The target is tyrosyl-tRNA synthetase from the Terrabacteria group, possibly a single domain of it: MLEFCLGEVTFPVKLAYLLSASGLCPSSSEGRRQIKGGAVRLDGDHLEDINGEYTQPGDLEGKVLQVGKKKFIRFTVD

The starting design is a minibinder of 71 residues: SNQQEEEEDAEIDRLSLKQYLKLKKKYPEEVKKIKTSKQAEELIEKAGGAHYTGATYAMRKQGVFEEEEED

This is the structural model for those sequences.
Amino acid sequence: MLEFCLGEVTFPVKLAYLLSASGLCPSSSEGRRQIKGGAVRLDGDHLEDINGEYTQPGDLEGKVLQVGKKKFIRFTVD
Amino acid sequence: SNQQEEEEDAEIDRLSLKQYLKLKKKYPEEVKKIKTSKQAEELIEKAGGAHYTGATYAMRKQGVFEEEEED
């Protein structure tokens, strides 16, 4: 499973930014569409807020962001 | 709000390109062979993962992947 380092990410950060920067989606706009379409999960929990934000790396560290059934990345701080 | 999104997309582009260039410098011959996102992900894992994962975004923007032609 691929990992994505949060050390270069500026917080607060939008969920759509993470979807794009991590390579799960081809753009932030597509990321928002996937959220609205119910395809996005974090540690298996559906994320439905297209304007969702995270304020600190600890909110994400070690968690798995998923788009659909086949695309996953795990967040790391290093 | 469109300005904020454009600035975020520009930042994503810059980060992704940096990671792609690092990957290309480390494995120049392997990067030349990449034609699918799965191949890119496999090389990224070989390279050490977390600091290279954004390279797939840059590769997609450059039209590297041939996923439309499946055999």

The site combines a helical face with an extended stretch near the start of the target chain. On the helical face, the binder's first helix sets Ile12 against target Tyr17, Ser20 and Ala21, while binder Glu5 and Glu8 form salt bridges with target Arg32. Along the extended stretch, Ala50 and Thr53 of the binder's fourth helix hydrogen-bond to the backbone of target Cys5 and Glu3, respectively, and the third helix rests on target Leu2.

All structures and changes in binding described here are computational predictions, unconfirmed by measurement. Each candidate is made from the best design so far, called the template, and is compared with it.

Changing histidine 51 to lysine, in the fourth helix, leaves predicted binding about the same. Lysine lies against target Cys5 as histidine does, which may be why the exchange is tolerated. The starting design remains the template.

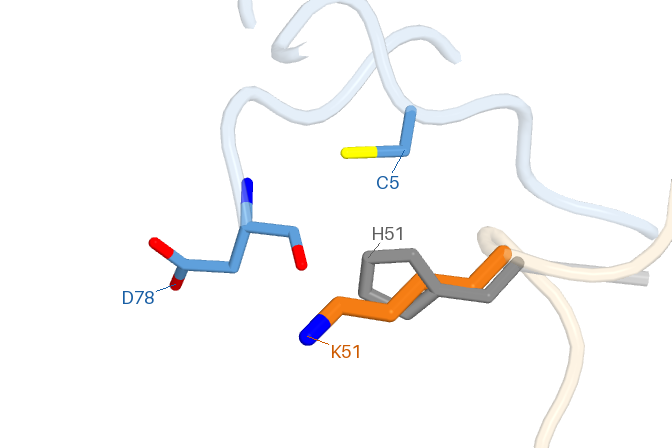
Histidine 51 to lysine beside target Cys5 and Asp78, with the old side chain in gray, the new one in orange and target residues in blue. Each close-up shows one of several predicted models, with close polar atoms joined by dashes; a bond that most other predictions lack is treated as absent in the text.

The candidate with alanine 50 to leucine underperforms in silico and is dropped. Ala50 fits against target Glu3 and Cys5 and shares a main-chain hydrogen bond with the latter. With leucine, the binder cannot be placed reliably, suggesting that so close an approach leaves little room for a branched side chain.

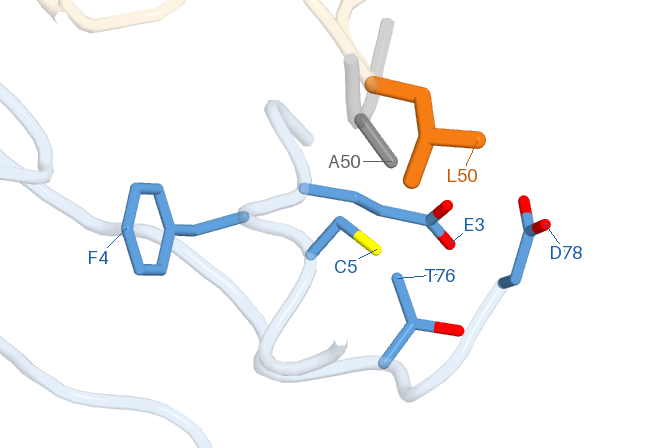
Alanine 50 to leucine, with target Glu3, Phe4, Cys5, Thr76 and Asp78.

Glutamate 42 to alanine, in the third helix, is expected to give a stronger binder, and this candidate becomes the template. Neither residue makes lasting contact with the target. Elsewhere, binder Glu11 gains a hydrogen bond to target Thr10, and binder Ala50 meets target Phe4. The benefit is presumably indirect, perhaps from alanine's preference for helices or the removal of a negative charge.

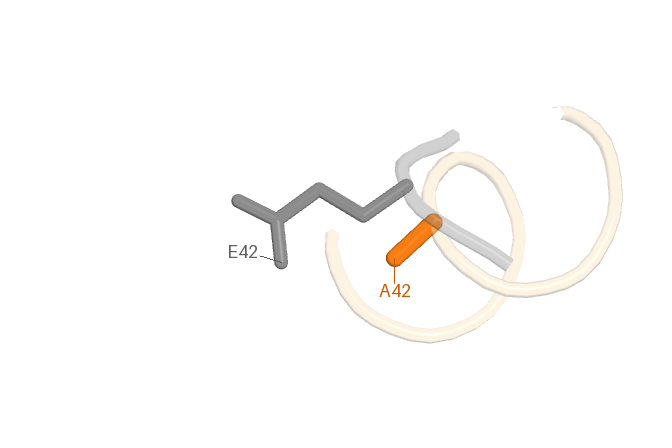
Glutamate 42 to alanine, with no target residue near enough to draw.

With threonine 53 to leucine, the candidate is expected to be a far weaker binder and is set aside. In the template, Thr53 touches target Leu2, Phe4 and Ile73 and hydrogen-bonds to the backbone of target Glu3. Leucine yields no dependable model of the complex. It is larger and lacks a hydroxyl, so both crowding and the missing hydrogen bond are plausible causes.

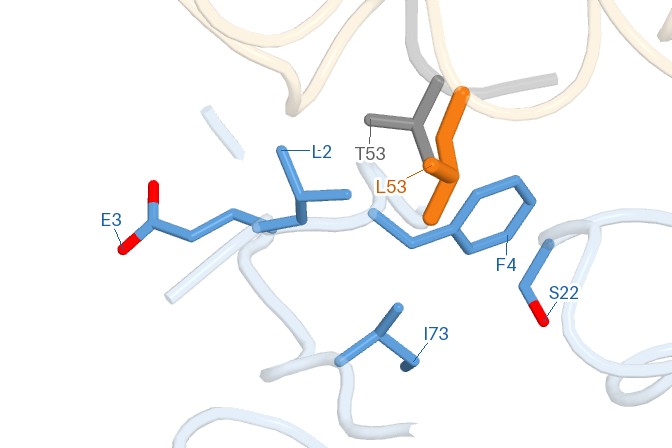
Threonine 53 to leucine among target Leu2, Glu3, Phe4, Ser22 and Ile73.

Glycine 49 to histidine, in the loop before the fourth helix, underperforms by a wide margin in silico and is not kept. Gly49 only grazes target Glu3, and with histidine the binder's placement becomes uncertain. The turn may need glycine's small size or backbone freedom to present the neighboring Ala50.

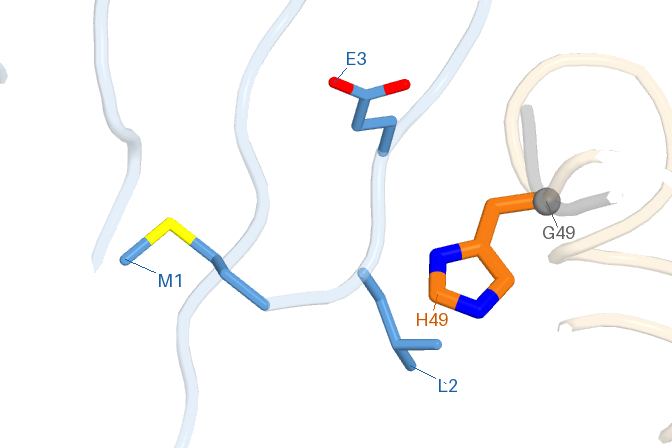
Glycine 49 to histidine near target Met1, Leu2 and Glu3.

Shortening glutamate 70 to aspartate, in the binder's tail, makes no appreciable difference in silico, so the template stands. Glutamate has no persistent partner, and aspartate merely brushes target Lys71. The hydrogen bond from binder Glu11 to target Thr10 disappears without evident cost, which suggests that it contributes little.

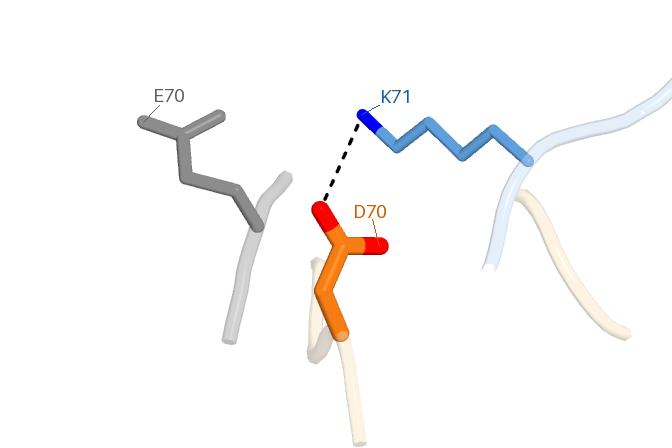
Glutamate 70 to aspartate near target Lys71, with the old binder superimposed on the new pose.

The candidate carrying aspartate 13 to asparagine outperforms the template in silico and replaces it. This first-helix position has no stable contact with the target before or after, and the only difference at the interface is that binder Tyr57 eases away from target Ser20. The substitution removes a negative charge, but the contacts do not explain the gain.

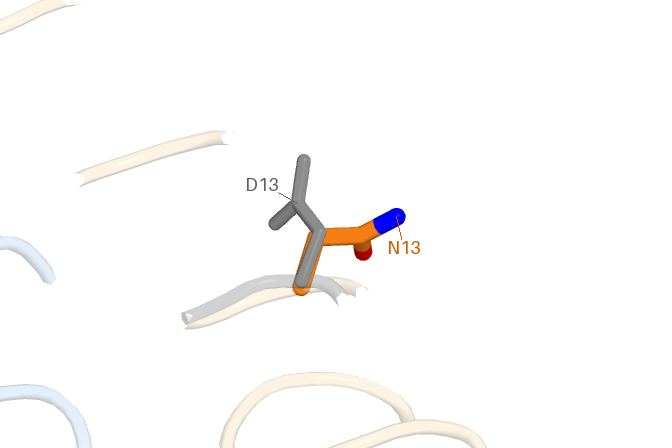
Aspartate 13 to asparagine, with no target residue close enough to appear.

Alanine 50 to glutamine is expected to make a much weaker binder and is discarded. Glutamine preserves the contacts with target Glu3 and Cys5, including the main-chain hydrogen bond, and also reaches target Phe4. The cost of fitting a long polar side chain into close quarters may outweigh that added contact.

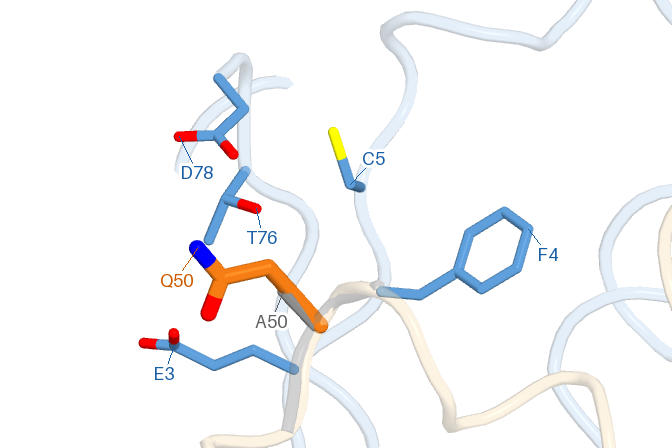
Alanine 50 to glutamine beside target Glu3, Phe4, Cys5, Thr76 and Asp78.

Changing alanine 50 to serine gives a candidate on a par with the template in silico, and alanine stays. Serine retains the same contacts and main-chain hydrogen bond and adds a contact with target Phe4, while binder Thr53 meets target Leu2. Serine and glutamine touch the same target residues, so size is the likelier explanation of their different outcomes.

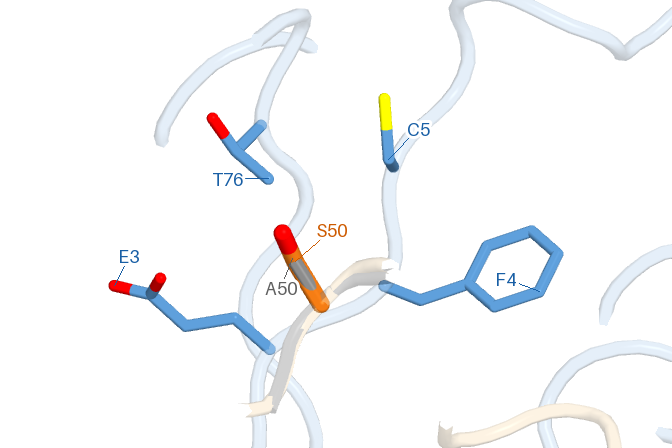
Alanine 50 to serine, with target Glu3, Phe4, Cys5 and Thr76.

A weaker binder is expected from alanine 50 to asparagine, which is not adopted. Asparagine keeps alanine's contacts, touches target Phe4 and forms hydrogen bonds to target Thr76 and Asp78. An amide must give up bonds to water to make such interactions, and here they apparently fail to pay for its bulk.

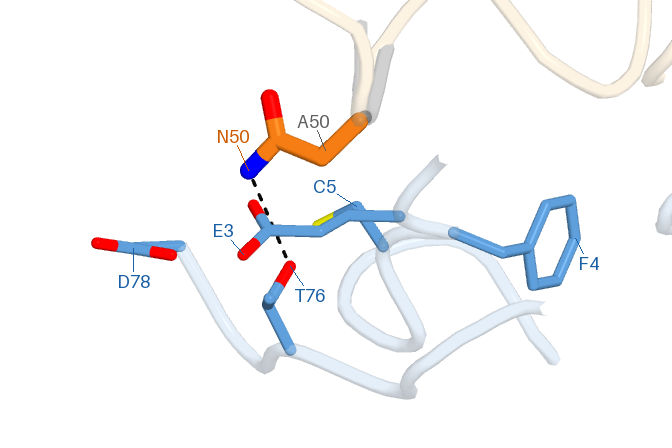
Alanine 50 to asparagine among target Glu3, Phe4, Cys5, Thr76 and Asp78.

Glutamine 19 to phenylalanine, in the first helix, underperforms badly in silico, and glutamine is retained. Gln19 skims target Phe4 and Glu8, whereas the new ring settles against Phe4, and binder Thr53 gains contact with target Leu2 and Phe4. These contacts do not account for the loss, although a nonpolar ring may be a poor neighbor for the target's charged Glu8.

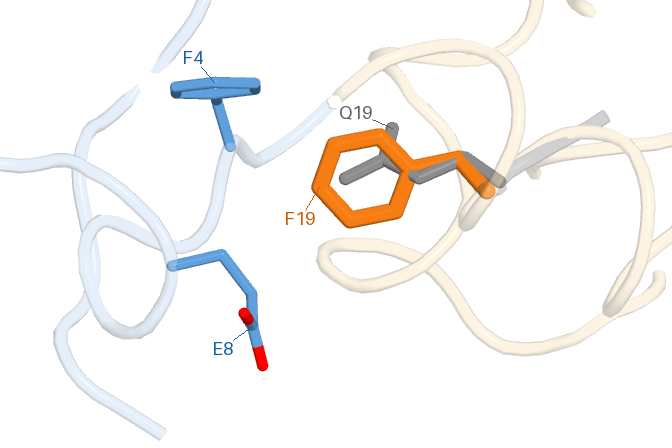
Glutamine 19 to phenylalanine near target Phe4 and Glu8.

Histidine 51 to lysine, made on the current template, underperforms in silico and is left behind. In this background His51 both touches target Cys5 and hydrogen-bonds to the backbone of target Asp78, and lysine keeps only the Cys5 contact. A new salt bridge from binder Lys22 to target Glu8 does not compensate. The starting design lacks the Asp78 bond, which may explain why the same substitution is neutral there.

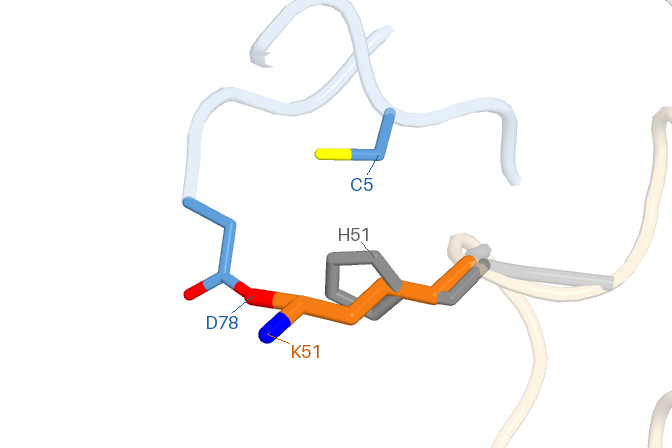
Histidine 51 to lysine, shown with target Cys5 and Asp78.

With threonine 56 to isoleucine, in the fourth helix, the candidate is expected to be a far stronger binder and becomes the template. Threonine scarcely reaches target Gly23, while isoleucine rests against it, and binder Thr53 gains contact with target Phe4. Glycine leaves the target's backbone exposed, and a larger nonpolar side chain plausibly covers it better.

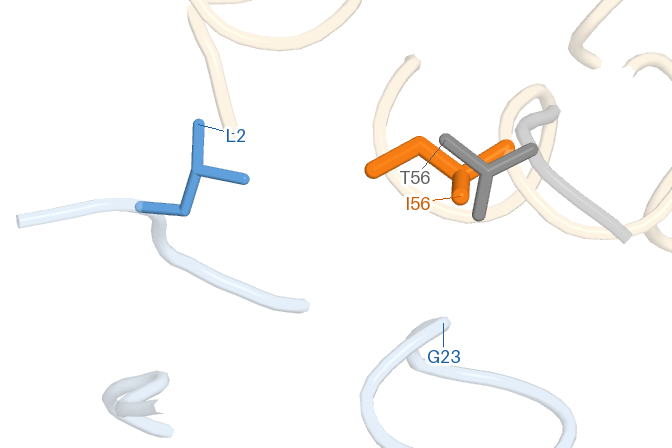
Threonine 56 to isoleucine beside target Leu2 and Gly23.

The substitution of alanine 50 to arginine greatly underperforms in silico and is dropped. Arginine keeps the contacts with target Glu3 and Cys5, loses Phe4, and extends to Thr76 and Asp78, hydrogen-bonding to the latter's backbone. Every residue tried here that is larger than serine underperforms, which points to a limit on size whatever the polarity.

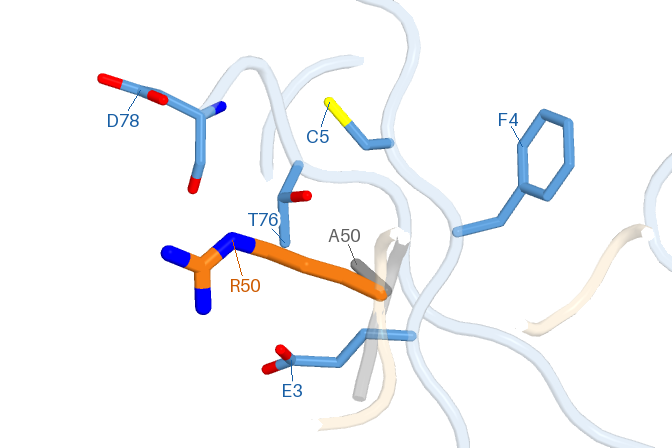
Alanine 50 to arginine, with target Glu3, Phe4, Cys5, Thr76 and Asp78.

Enlarging tyrosine 57 to tryptophan, in the fourth helix, is expected to give a much weaker binder, so the template is unchanged. Tyrosine lightly touches target Ser20 and Pro26, while tryptophan presses on Gly23, Cys25 and Pro26. Binder Ile56 then loses target Gly23, binder Arg60 loses target Pro26, and a salt bridge from binder Lys18 to target Glu8 breaks. The larger ring seems to win its contacts by displacing its neighbors.

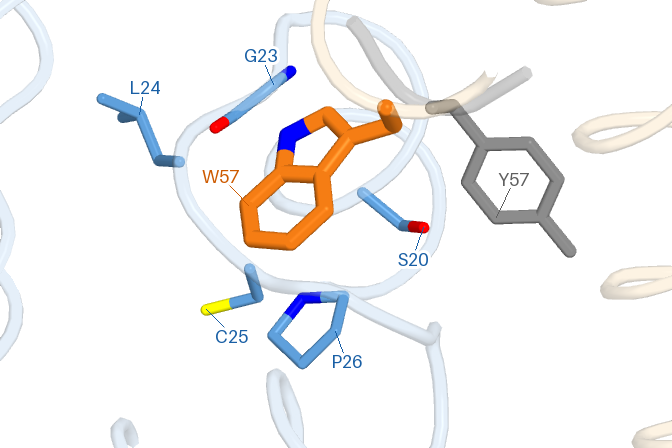
Tyrosine 57 to tryptophan near target Ser20, Gly23, Leu24, Cys25 and Pro26.

Glycine 54 to isoleucine, in the same helix, outperforms in silico and is carried forward. Glycine hardly meets target Phe4 and Ala21, whereas isoleucine nestles against both, probably filling a hydrophobic gap. Binder Glu5 also closes on target Ser29 and Arg32, and binder Glu8 on target Ser28. The gain comes even though binder Leu15 and Lys18 release target Glu8 and binder Ile56 loses its packing against target Gly23.

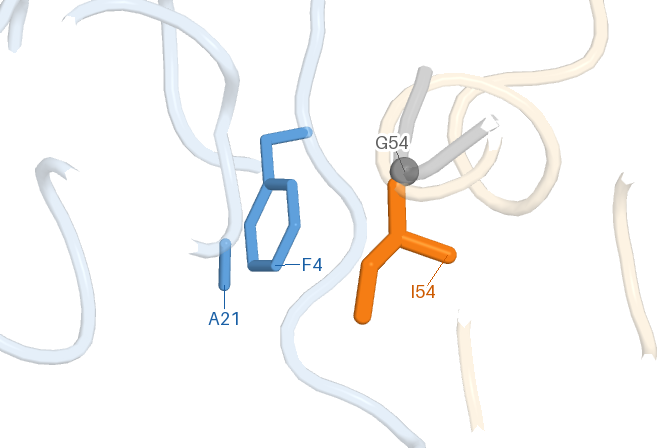
Glycine 54 to isoleucine beside target Phe4 and Ala21.

Changing the binder's glutamate 8 to arginine, in the first helix, is expected to produce a far weaker binder and is not kept. Glutamate lies against target Tyr17, hydrogen-bonds to Ser28 and pairs with Arg32. Arginine stays on Tyr17 but turns to bond with the backbone of target Thr10 and Pro12, and binder Glu5 also loses its salt bridge to Arg32. Reversing the charge probably unsettles this whole polar patch.

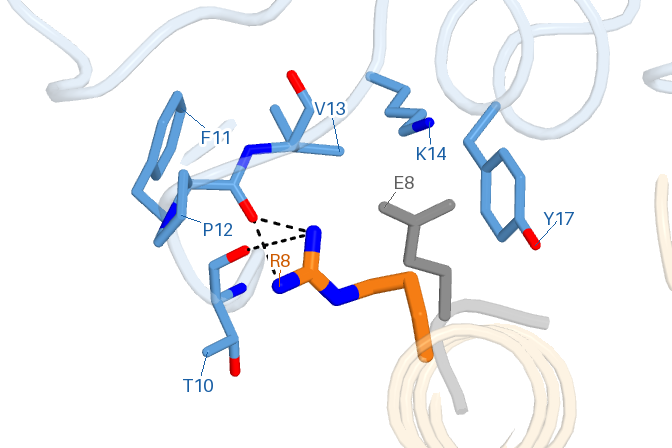
Glutamate 8 to arginine near target Thr10, Pro12, Lys14 and Tyr17, with the old binder superimposed on the new pose.

The best design combines glutamate 42 to alanine, aspartate 13 to asparagine, threonine 56 to isoleucine and glycine 54 to isoleucine. Its interface is modelled with confidence, and it is expected to be a far stronger binder than the starting design.

Its sequence is: SNQQEEEEDAEINRLSLKQYLKLKKKYPEEVKKIKTSKQAEALIEKAGGAHYTIAIYAMRKQGVFEEEEED

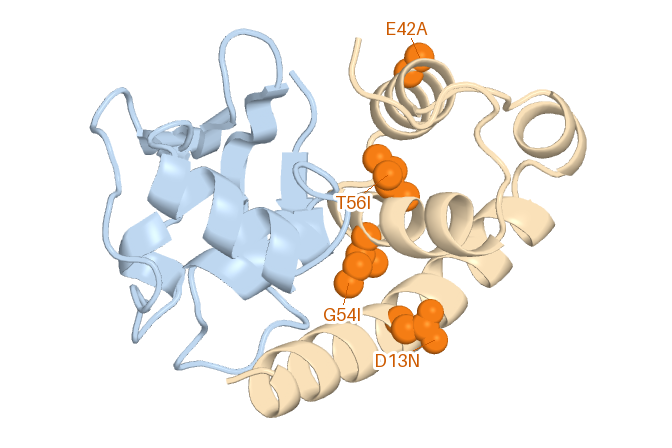
The whole final complex, with the target in pale blue, the binder in pale orange and side chains that differ from the start as orange spheres.

On the target's helical face, the predictions favor acidic binder residues at positions 5 and 8 opposite target Arg32, and disfavor arginine at 8. Beside them in the final model, though untested by substitution, binder Asp9 hydrogen-bonds to target Ser20 and Ser28, and binder Glu11 and Ile12 cover target Tyr17. Along the target's strand, the predictions favor a compact binder surface that preserves hydrogen bonds to the backbone: glycine at 49, alanine or serine at 50 and threonine at 53, with histidine a safer choice than lysine at 51.

Added hydrophobic bulk is favored as isoleucine at binder position 54, facing target Phe4 and Ala21, and at 56, near target Gly23. Away from the interface, neutral Asn13 and Ala42 are preferred to the binder's original acids, for reasons that remain uncertain. The predictions argue against larger side chains at 49, 50 and 53, phenylalanine at 19 and tryptophan at 57, even where the new residue touches more of the target.